Reading an interface one mutation at a time: a nanobody against an ester cyclase

The target is an ester cyclase from Chloroflexota; the sequence shown may be one domain of it. The binder is a nanobody of 117 residues, and both chains are numbered sequentially from their first residue, not by an antibody scheme.

Target sequence: MNAHVARTMQALKAWSAQDLESYRTLYHPDAVLYGFAPQPIDVESAMQFYRAFFAAFPDVHFETLDTVAEGDRIAMRYRVTGTHAGEFQGIPATGRAIDVQGITILHFRNGKVAERWQQLDLMSLLQQLGVVPG

Starting nanobody: QVQLQESGGGLVEAGGSLRLSCLGSGLISSFYSVGWFRQAPGKEREFVASIRLSSGSTNYADSVKGRFTISRDNAKNTVYLQMSSLKPEDTAVYYCAGERIFLPDVWGQGTQVTVSS

Co-folded model of the target and the binder:
Amino acid sequence: MNAHVARTMQALKAWSAQDLESYRTLYHPDAVLYGFAPQPIDVESAMQFYRAFFAAFPDVHFETLDTVAEGDRIAMRYRVTGTHAGEFQGIPATGRAIDVQGITILHFRNGKVAERWQQLDLMSLLQQLGVVPG
Amino acid sequence: QVQLQESGGGLVEAGGSLRLSCLGSGLISSFYSVGWFRQAPGKEREFVASIRLSSGSTNYADSVKGRFTISRDNAKNTVYLQMSSLKPEDTAVYYCAGERIFLPDVWGQGTQVTVSS
């Protein structure tokens, strides 16, 4: 198994246990994350987002669907499911289910992620949460 | 559907001070950022100040540095813009905006600030 794949799977185990202190150790402190917002975000902003996400979707389930790795790069296709049971970025709890997929690409440098590009199915997410017509 | 509501605008003499408030109808402390923008008549909306809610890091437009301070009070679900040493060119409608991860930005309806000479 590619050492970066093993490290990533270990980090995703921590994420699935909602242990962001362990999960964040996957990244360099100054890593740059794309695809979360129109502009790139930092690690701390991503962790704050995940804290809010876990509070709003306490039953969240993460599933790795496909993994491709070569050298210092990993691409992973994933699925996230959960129930909108708490307030999330100003959206009151709706009781609605989410079931969304995405792809993320991780670039490693010196054993930690330096850059991440992710593309989540944002239209489905927005429709499922009732933010846009579905 | 979260809403942002600005308050604290009004008429003030040059050199004076005002404090604007931005209150969320839902919890805003988990937003990526909250910022203030302004639009004078006949001009494009321009950035004034922002605060990154993960870190508390602030950013300011050059035209307001040293005169305006953005801050937050998470217990009150409010972001503030303290404006001092106001000038007539600060006259504008001031908007609060919230930037969210994966979700559309949220904009308030604006509050008028008028600085008389």
């Amino acid at each position: 198994m590619n050492a970066h794949v093993a490290r990533t799977m270990q980090a995703l185990k921590a994420w699935s246990a909602q242990d962001l202190e362990s999960y964040r150790t996957l990244y360099h402190p100054d890593a740059v994350l794309y695809g979360f917002a129109p502009q790139p975000i930092d690690v701390e902003s991503a962790m704050q987002f995940y804290r809010a996400f876990f509070a709003a979707f306490p039953d969240v389930h993460f599933e790795t669907l496909d993994t491709v790795a070569e050298g210092d790069r990993i691409a992973m296709r994933y699925r996230v499911t959960g129930t909108h049971a708490g307030e999330f970025q100003g959206i009151p709890a709706t009781g609605r289910a989410i079931d969304v997929q995405g792809i993320t690409i991780l670039h490693f440098r010196n054993g930690k992620v330096a850059e991440r590009w992710q593309q989540l199915d944002l239209m489905s997410l927005l429709q499922q949460l009732g933010v846009v017509p579905g | 559907q979260v809403q942002l509501q600005e308050s604290g605008g009004g008429l003030v003499e040059a050199g004076g001070s005002l404090r604007l408030s931005c209150l969320g109808s839902g919890l805003i402390s988990s937003f990526y950022s909250v910022g203030w923008f302004r639009q004078a008549p006949g001009k494009e909306r321009e950035f004034v100040a922002s605060i990154r809610l993960s870190s508390g890091s602030t950013n300011y437009a050059d035209s307001v540095k040293g005169r305006f301070t953005i801050s937050r009070d998470n217990a009150k679900n409010t972001v503030y813009l303290q404006m001092s040493s106001l000038k007539p060119e600060d006259t504008a409608v001031y908007y609060c905006a919230g930037e969210r991860i994966f979700l559309p930005d949220v904009w308030g309806q604006g509050t008028q600030v008028t600085v008389s000479s």

Structures and outcomes here are all computed: a structure prediction model's interface score, not a laboratory measurement, decides how each variant compares.

The first variant changes CDR2 and CDR3 together, S54A+F102I, and the verdict is destabilizing for predicted binding. In the starting design, the first incumbent, S54 packs on the target's helix residues E44, S45 and Q48 and hydrogen-bonds to S45 and Q48; A54 keeps only a slight touch on Q48. F102 packs on F36, F49, Q118, L120 and L122, while I102 keeps only F36 and F49. Isoleucine is smaller and not aromatic, so it probably fills this pocket less well, but the pair hides each mutation's share. The incumbent stays.

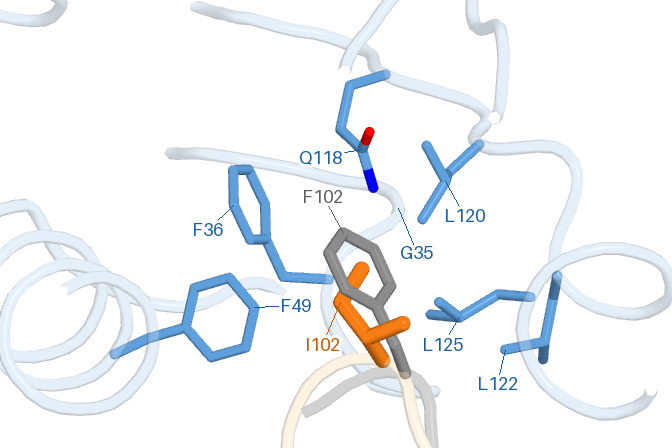
F102I up close, with the old side chain gray, the new one orange and the target's residues, including F36, F49, Q118, L120 and L122, in blue. Here and below, any dashes link polar atoms that lie close in one sampled model; some don't hold up in repeat predictions, and the text doesn't count them.

The next variant, E99M+I101T in CDR3, is predicted to engage the target far less strongly than the incumbent does. In the incumbent, E99 makes only slight contact with the target's A37 and P38, whereas I101 packs on F36 and F49 and its backbone hydrogen-bonds to Q89. The variant has no reliably modelled pose, so its own contacts cannot be read. Threonine is more polar than isoleucine, which may suit F36 and F49 poorly. Neither mutation is kept.

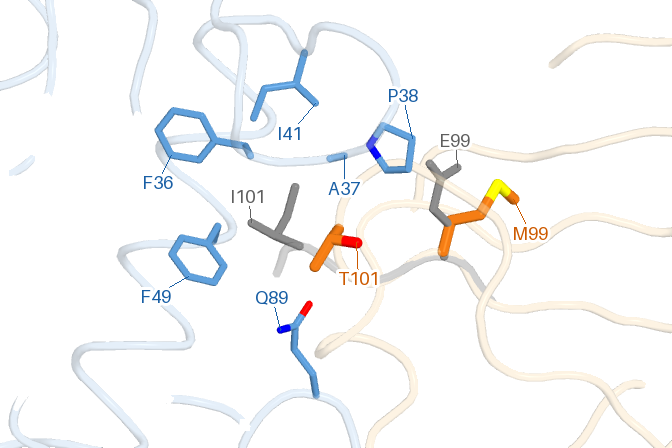
I101T and E99M, laid onto the earlier design's pose, near the target's F36, A37, P38, F49 and Q89.

R52T, in CDR2, keeps predicted binding about steady. R52 forms a salt bridge with the target's D42; T52, uncharged, only grazes S45. Backbone hydrogen bonds from L27 to E87 and from S29 to Q48 also disappear, as does the packing of F31 on Q89. The contact list alone would suggest a loss, so it does not explain this result. With no gain, R52 remains in the incumbent.

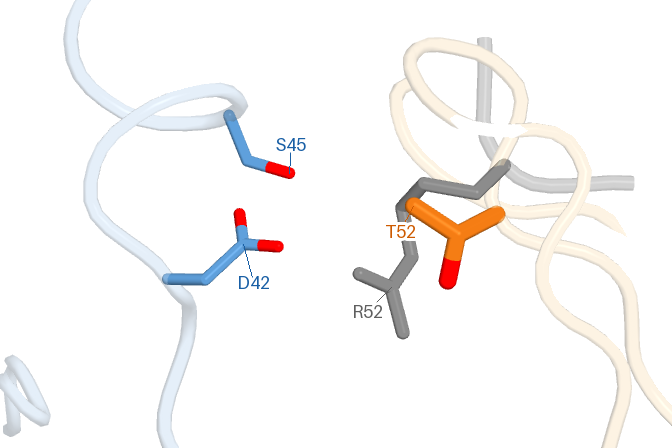
R52T beside the target's D42 and S45.

In CDR1, L27K+Y32L is expected to improve binding. K27 keeps the backbone hydrogen bond to the target's E87 that L27 makes. Y32 packs on I41 and S45; L32 packs on I41 alone. Leucine is apolar, like I41, which may help, but the two mutations arrive together and the gain cannot be assigned to either. Both are carried forward in the new incumbent.

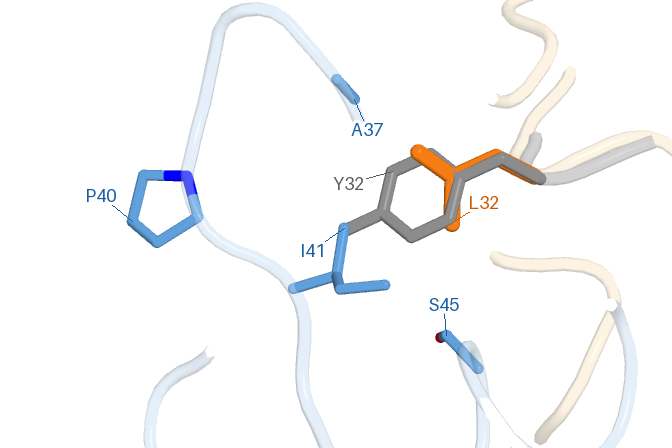
Y32L near the target's A37, P40, I41 and S45.

On that background, R52Y+E99Y moves the predicted affinity downward. R52 now has a hydrogen bond to the target's S45 as well as its salt bridge with D42. Y52 has neither, only light contact with P40 and S45, and Y99 holds no steady contact where E99 lightly touched A37 and P38. Tyrosine cannot supply arginine's positive charge beside D42, a possible reason for the drop, though the pair leaves the blame shared. The incumbent is unchanged.

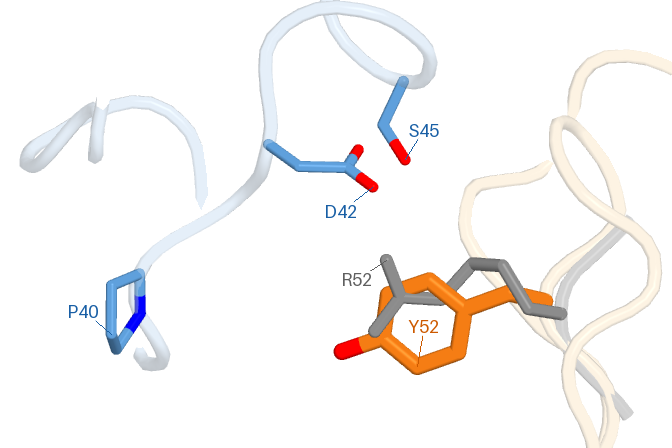
R52Y and the target's P40, D42 and S45.

With R52H alone, predicted binding comes out weaker than for the incumbent. H52 keeps no steady contact with the target, so the salt bridge with D42 and the hydrogen bond to S45 are both gone. It is tempting to blame the lost salt bridge, but R52T loses it too, on the earlier background, at no clear cost. The contacts therefore do not settle why histidine does worse. R52 stays.

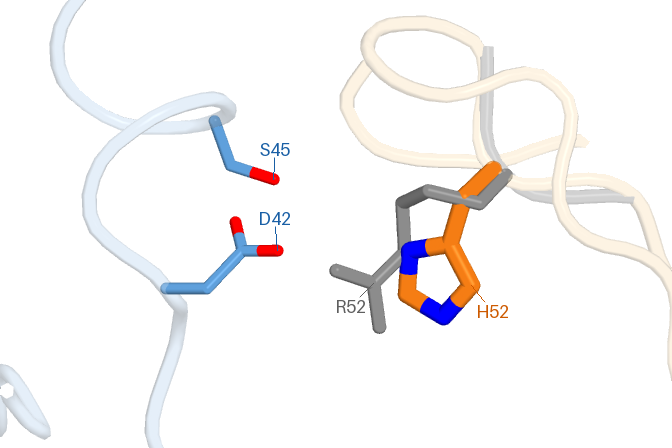
R52H and the target's D42 and S45.

S54A now comes without a partner, and its verdict is stabilizing for predicted binding. A54 still packs on the target's E44, S45 and Q48, although the hydrogen bonds to S45 and Q48 are no longer seen. A small, apolar alanine seems to suit this surface, and the lost bonds appear to be worth little. The mutation joins K27 and L32 in the new incumbent.

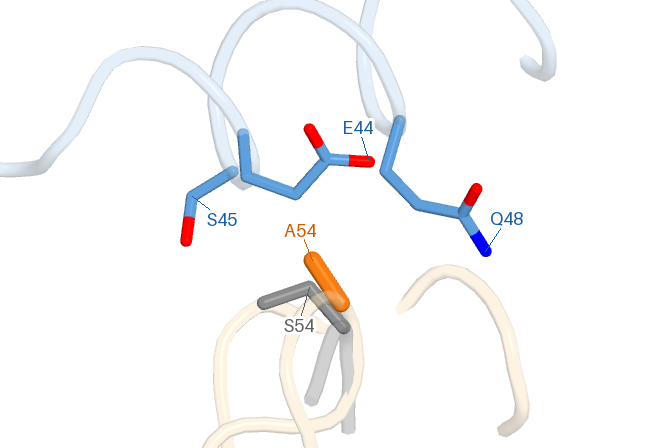
S54A against the target's E44, S45 and Q48.

F102I+L103Y, two neighbors in CDR3, is predicted to engage the target far less strongly than the incumbent does. In the incumbent, F102 shares a backbone-to-backbone hydrogen bond with F36 and packs on F36, F49, Q118, L120, L122 and L125; L103 packs on Q89 and I91. The model gives the variant no trustworthy placement, so what replaces these contacts is unknown. Tyrosine brings a polar hydroxyl and more bulk than leucine, which may fit badly beside I91. Both mutations are dropped.

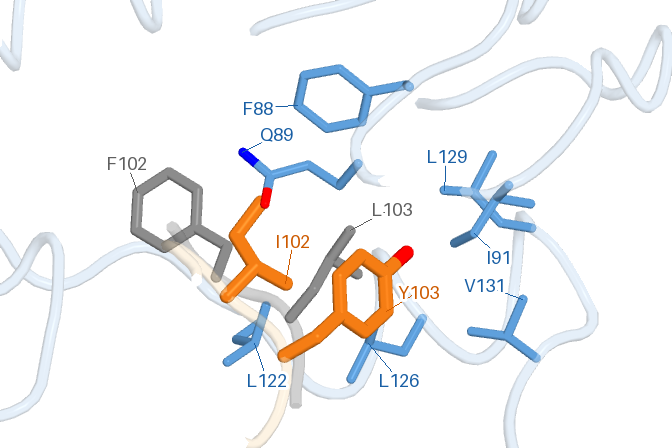
F102I and L103Y near target residues that include F88, Q89, I91 and L122.

F31Y+I101W lowers predicted binding by a large margin. F31, in CDR1, packs on the target's Q89, and I101 packs on F36 and F49 with a backbone hydrogen bond to Q89. Here too the modelled complex is too uncertain to compare contacts. Tryptophan is apolar enough but much larger than isoleucine, so crowding is a plausible cause. The incumbent holds.

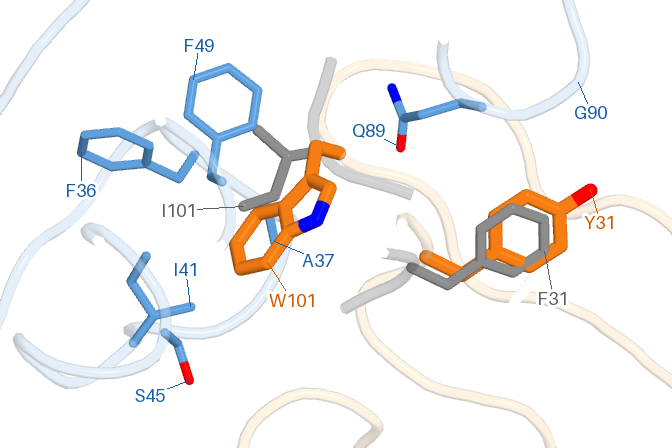
I101W and F31Y near the target's F36, F49, Q89 and G90.

R100T, a single mutation in CDR3, is expected to weaken binding. The side chain of R100 hydrogen-bonds to the backbone of the target's Q89 and packs on that residue; T100 keeps only the packing. S30 picks up its own hydrogen bond to the Q89 backbone, yet the prediction still falls. Threonine is shorter and uncharged, and probably cannot stand in for arginine. R100 is retained.

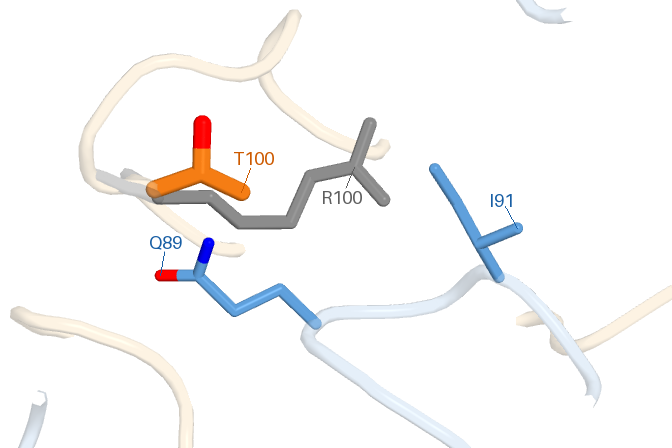
R100T beside the target's Q89 and I91.

Under R100Y+I101A, the predicted affinity moves downward. Y100 still packs on Q89 and hydrogen-bonds to its backbone, and A101 still reaches F36, F49 and Q89. The changes lie elsewhere: V2 loses its packing on G90, K27 its backbone hydrogen bond to E87 and F31 its packing on Q89, while Q1 gains a backbone hydrogen bond to G90. Alanine's smaller size may leave F36 and F49 less well covered, but the contacts do not prove it, and the mutations are not separated. Neither is adopted.

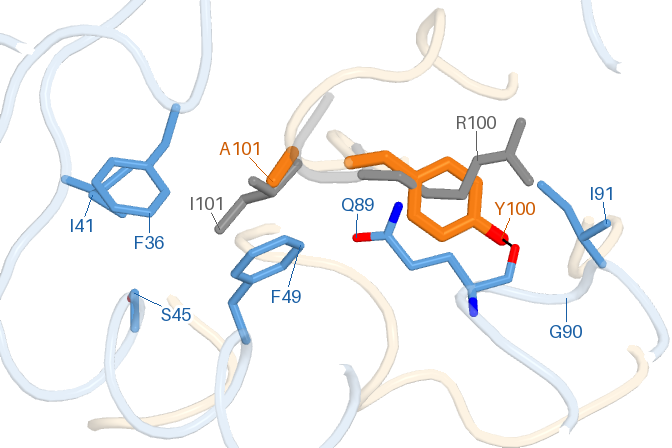
I101A and R100Y near the target's F36, F49, Q89 and I91.

With I101G+L103R, predicted binding comes out far weaker than for the incumbent. Two apolar CDR3 side chains go at once: I101, set against F36 and F49, and L103, set against Q89 and I91. No dependable pose emerges, so the new contacts are unknown. Glycine has no side chain to cover the phenylalanines, and arginine puts a charge where leucine met I91; either could contribute. The incumbent is kept.

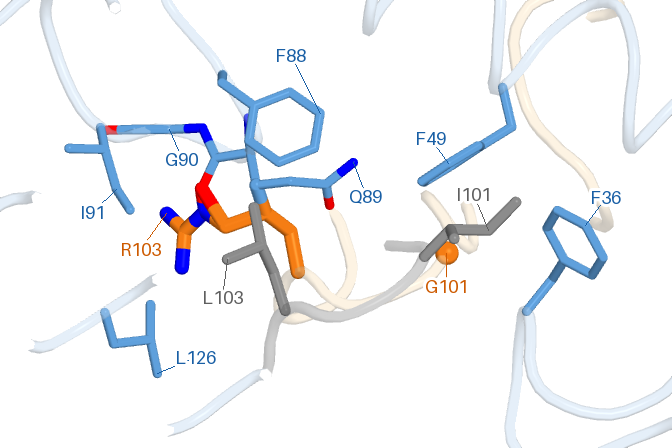
L103R and I101G near the target's F36, F49, Q89 and I91.

G26R, in CDR1, has the verdict stabilizing for predicted binding. G26 scarcely meets the target's E87. R26 forms a salt bridge with it and packs on E87, G90 and P92. V2 also gains a backbone-to-backbone hydrogen bond with G90, while K27 loses its backbone bond to E87. Opposite charges meeting at E87 are the likely source of the gain. R26 enters the incumbent beside K27, L32 and A54.

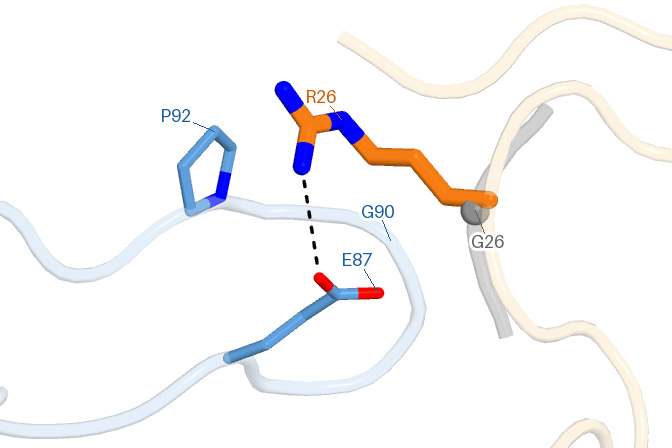
G26R and the target's E87, G90 and P92.

L53P, in CDR2, is predicted to engage the target far less strongly than the incumbent does. L53 itself only brushes Q48, and P53 holds no steady contact, so the direct loss is small. Nearby, however, S29 and F31 lose backbone hydrogen bonds to Q48, and R52 loses its bond to the backbone of P40. Proline's rigid ring may disturb the loop, though this is inference. L53 stays.

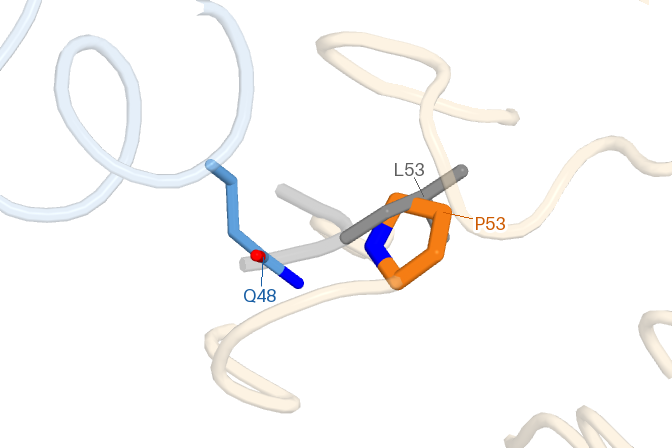
L53P beside the target's Q48.

P104Y, in CDR3, lowers predicted binding by a large margin. P104 packs on the target's V131, and Y104 finds no steady contact. F31 also loses its contacts with Q48 and Q89, and F102 its packing on L125. Tyrosine is bulkier and more polar than proline, which may be why it does not settle against V131. P104 is kept.

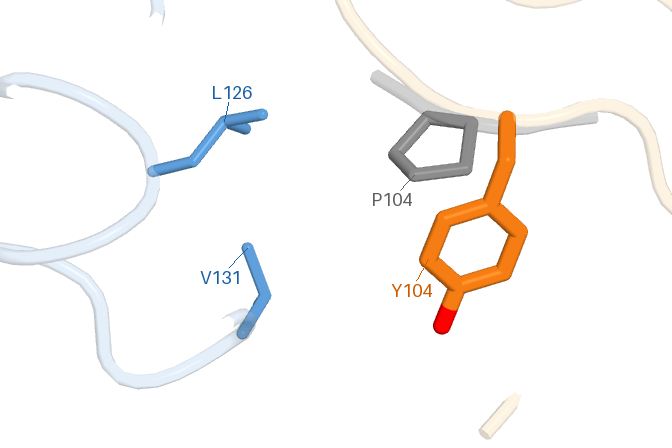
P104Y near the target's L126 and V131.

I101F+F102L is expected to weaken binding greatly. F101 keeps the backbone hydrogen bond to Q89 and packs on S45, F49 and Q89, but leaves F36. L102 keeps its backbone pairing with F36 but packs only on F36, F49 and L122, giving up Q118, L120 and L125. Leucine's smaller, non-aromatic side chain probably fills the pocket less fully, though F101 may share the blame. The incumbent stands.

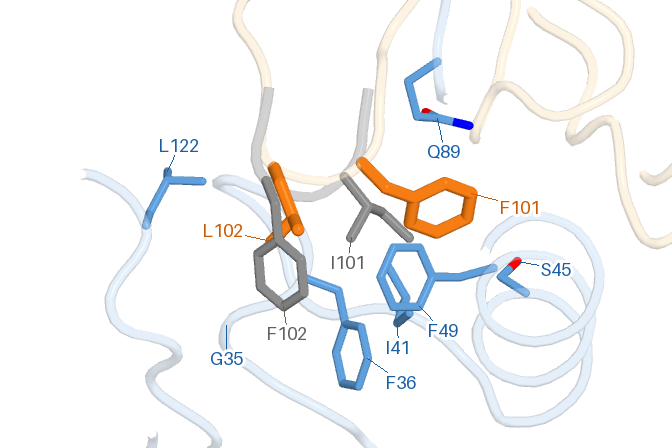
F102L and I101F near the target's F36, F49, Q89 and L122.

F102I, now without a partner, moves the predicted affinity downward. The backbone pairing with F36 survives, but I102 packs only on F49, L122 and L125, losing side-chain contact with F36, Q118 and L120. Since the backbone bond is intact, the smaller, non-aromatic side chain is the likely problem. F102 remains.

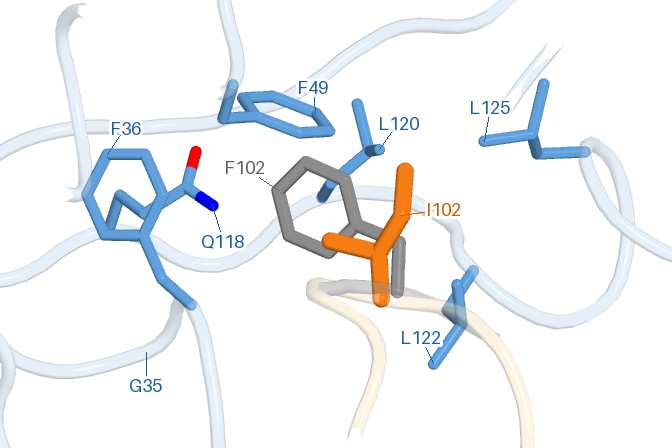
F102I near the target's F36, F49, Q118, L120, L122 and L125.

With R100K+L103E, predicted binding comes out far weaker than for the incumbent. R100 holds the backbone of Q89, and L103 packs on F88, Q89 and I91. The variant's pose is too uncertain to show what follows. Lysine keeps the positive charge, so glutamate's negative charge in a largely apolar spot is a reasonable suspect, but the pair does not isolate it. Both mutations are rejected.

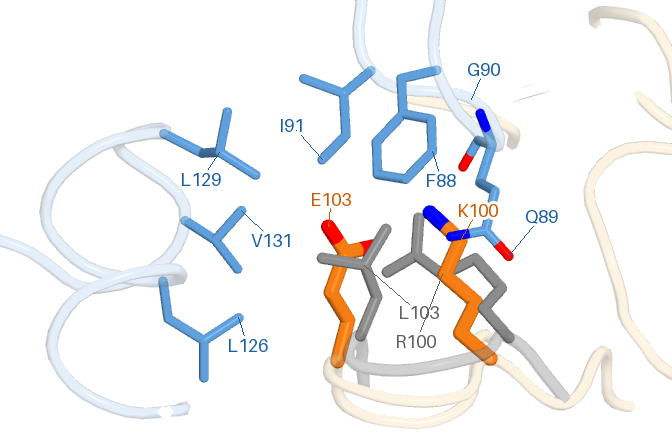
L103E and R100K, laid onto the earlier design's pose, near the target's F88, Q89, I91 and V131.

The best design overall carries G26R, L27K, Y32L and S54A, and its predicted binding is far stronger than that of the starting nanobody.

Best design: QVQLQESGGGLVEAGGSLRLSCLGSRKISSFLSVGWFRQAPGKEREFVASIRLASGSTNYADSVKGRFTISRDNAKNTVYLQMSSLKPEDTAVYYCAGERIFLPDVWGQGTQVTVSS

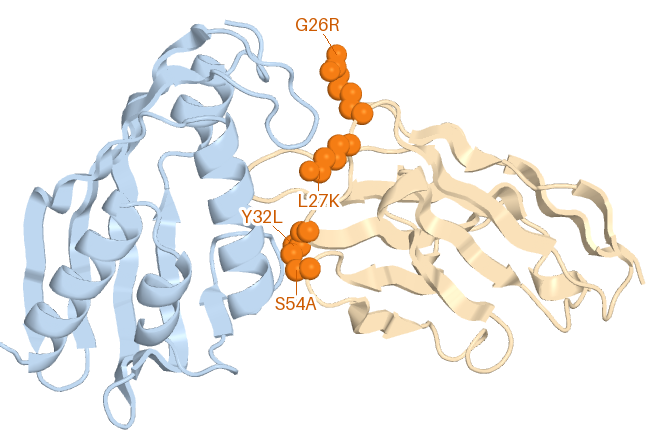
The whole complex, target pale blue and binder pale orange, with the side chains that differ from the start as orange spheres.

What does this target want from a binder? The predictions favor a CDR3 with an apolar core. Position 102 wants phenylalanine, large and aromatic, among F36, F49, Q118, L120, L122 and L125: isoleucine alone is worse, and leucine fails in a pair. Position 101 appears to want isoleucine against F36 and F49, since threonine, tryptophan, alanine, glycine and phenylalanine all lose there, though always with a partner. Position 103 likewise seems to want leucine near F88 and I91; tyrosine, arginine and glutamate all fall in pairs. Position 104 favors proline over tyrosine at V131, and position 100 favors arginine over threonine at the backbone of Q89.

Around this core, the predictions favor positive charge near E87, most clearly R26; K27 and L32 help as a pair, with their shares unknown. At position 54, a small alanine against E44, S45 and Q48 does better than serine. R52 is a sound choice beside D42, but its salt bridge is not clearly essential, because threonine holds level while histidine does not. What to avoid is proline at position 53, a smaller side chain at 102 and, more tentatively, polar or charged replacements at 101 and 103.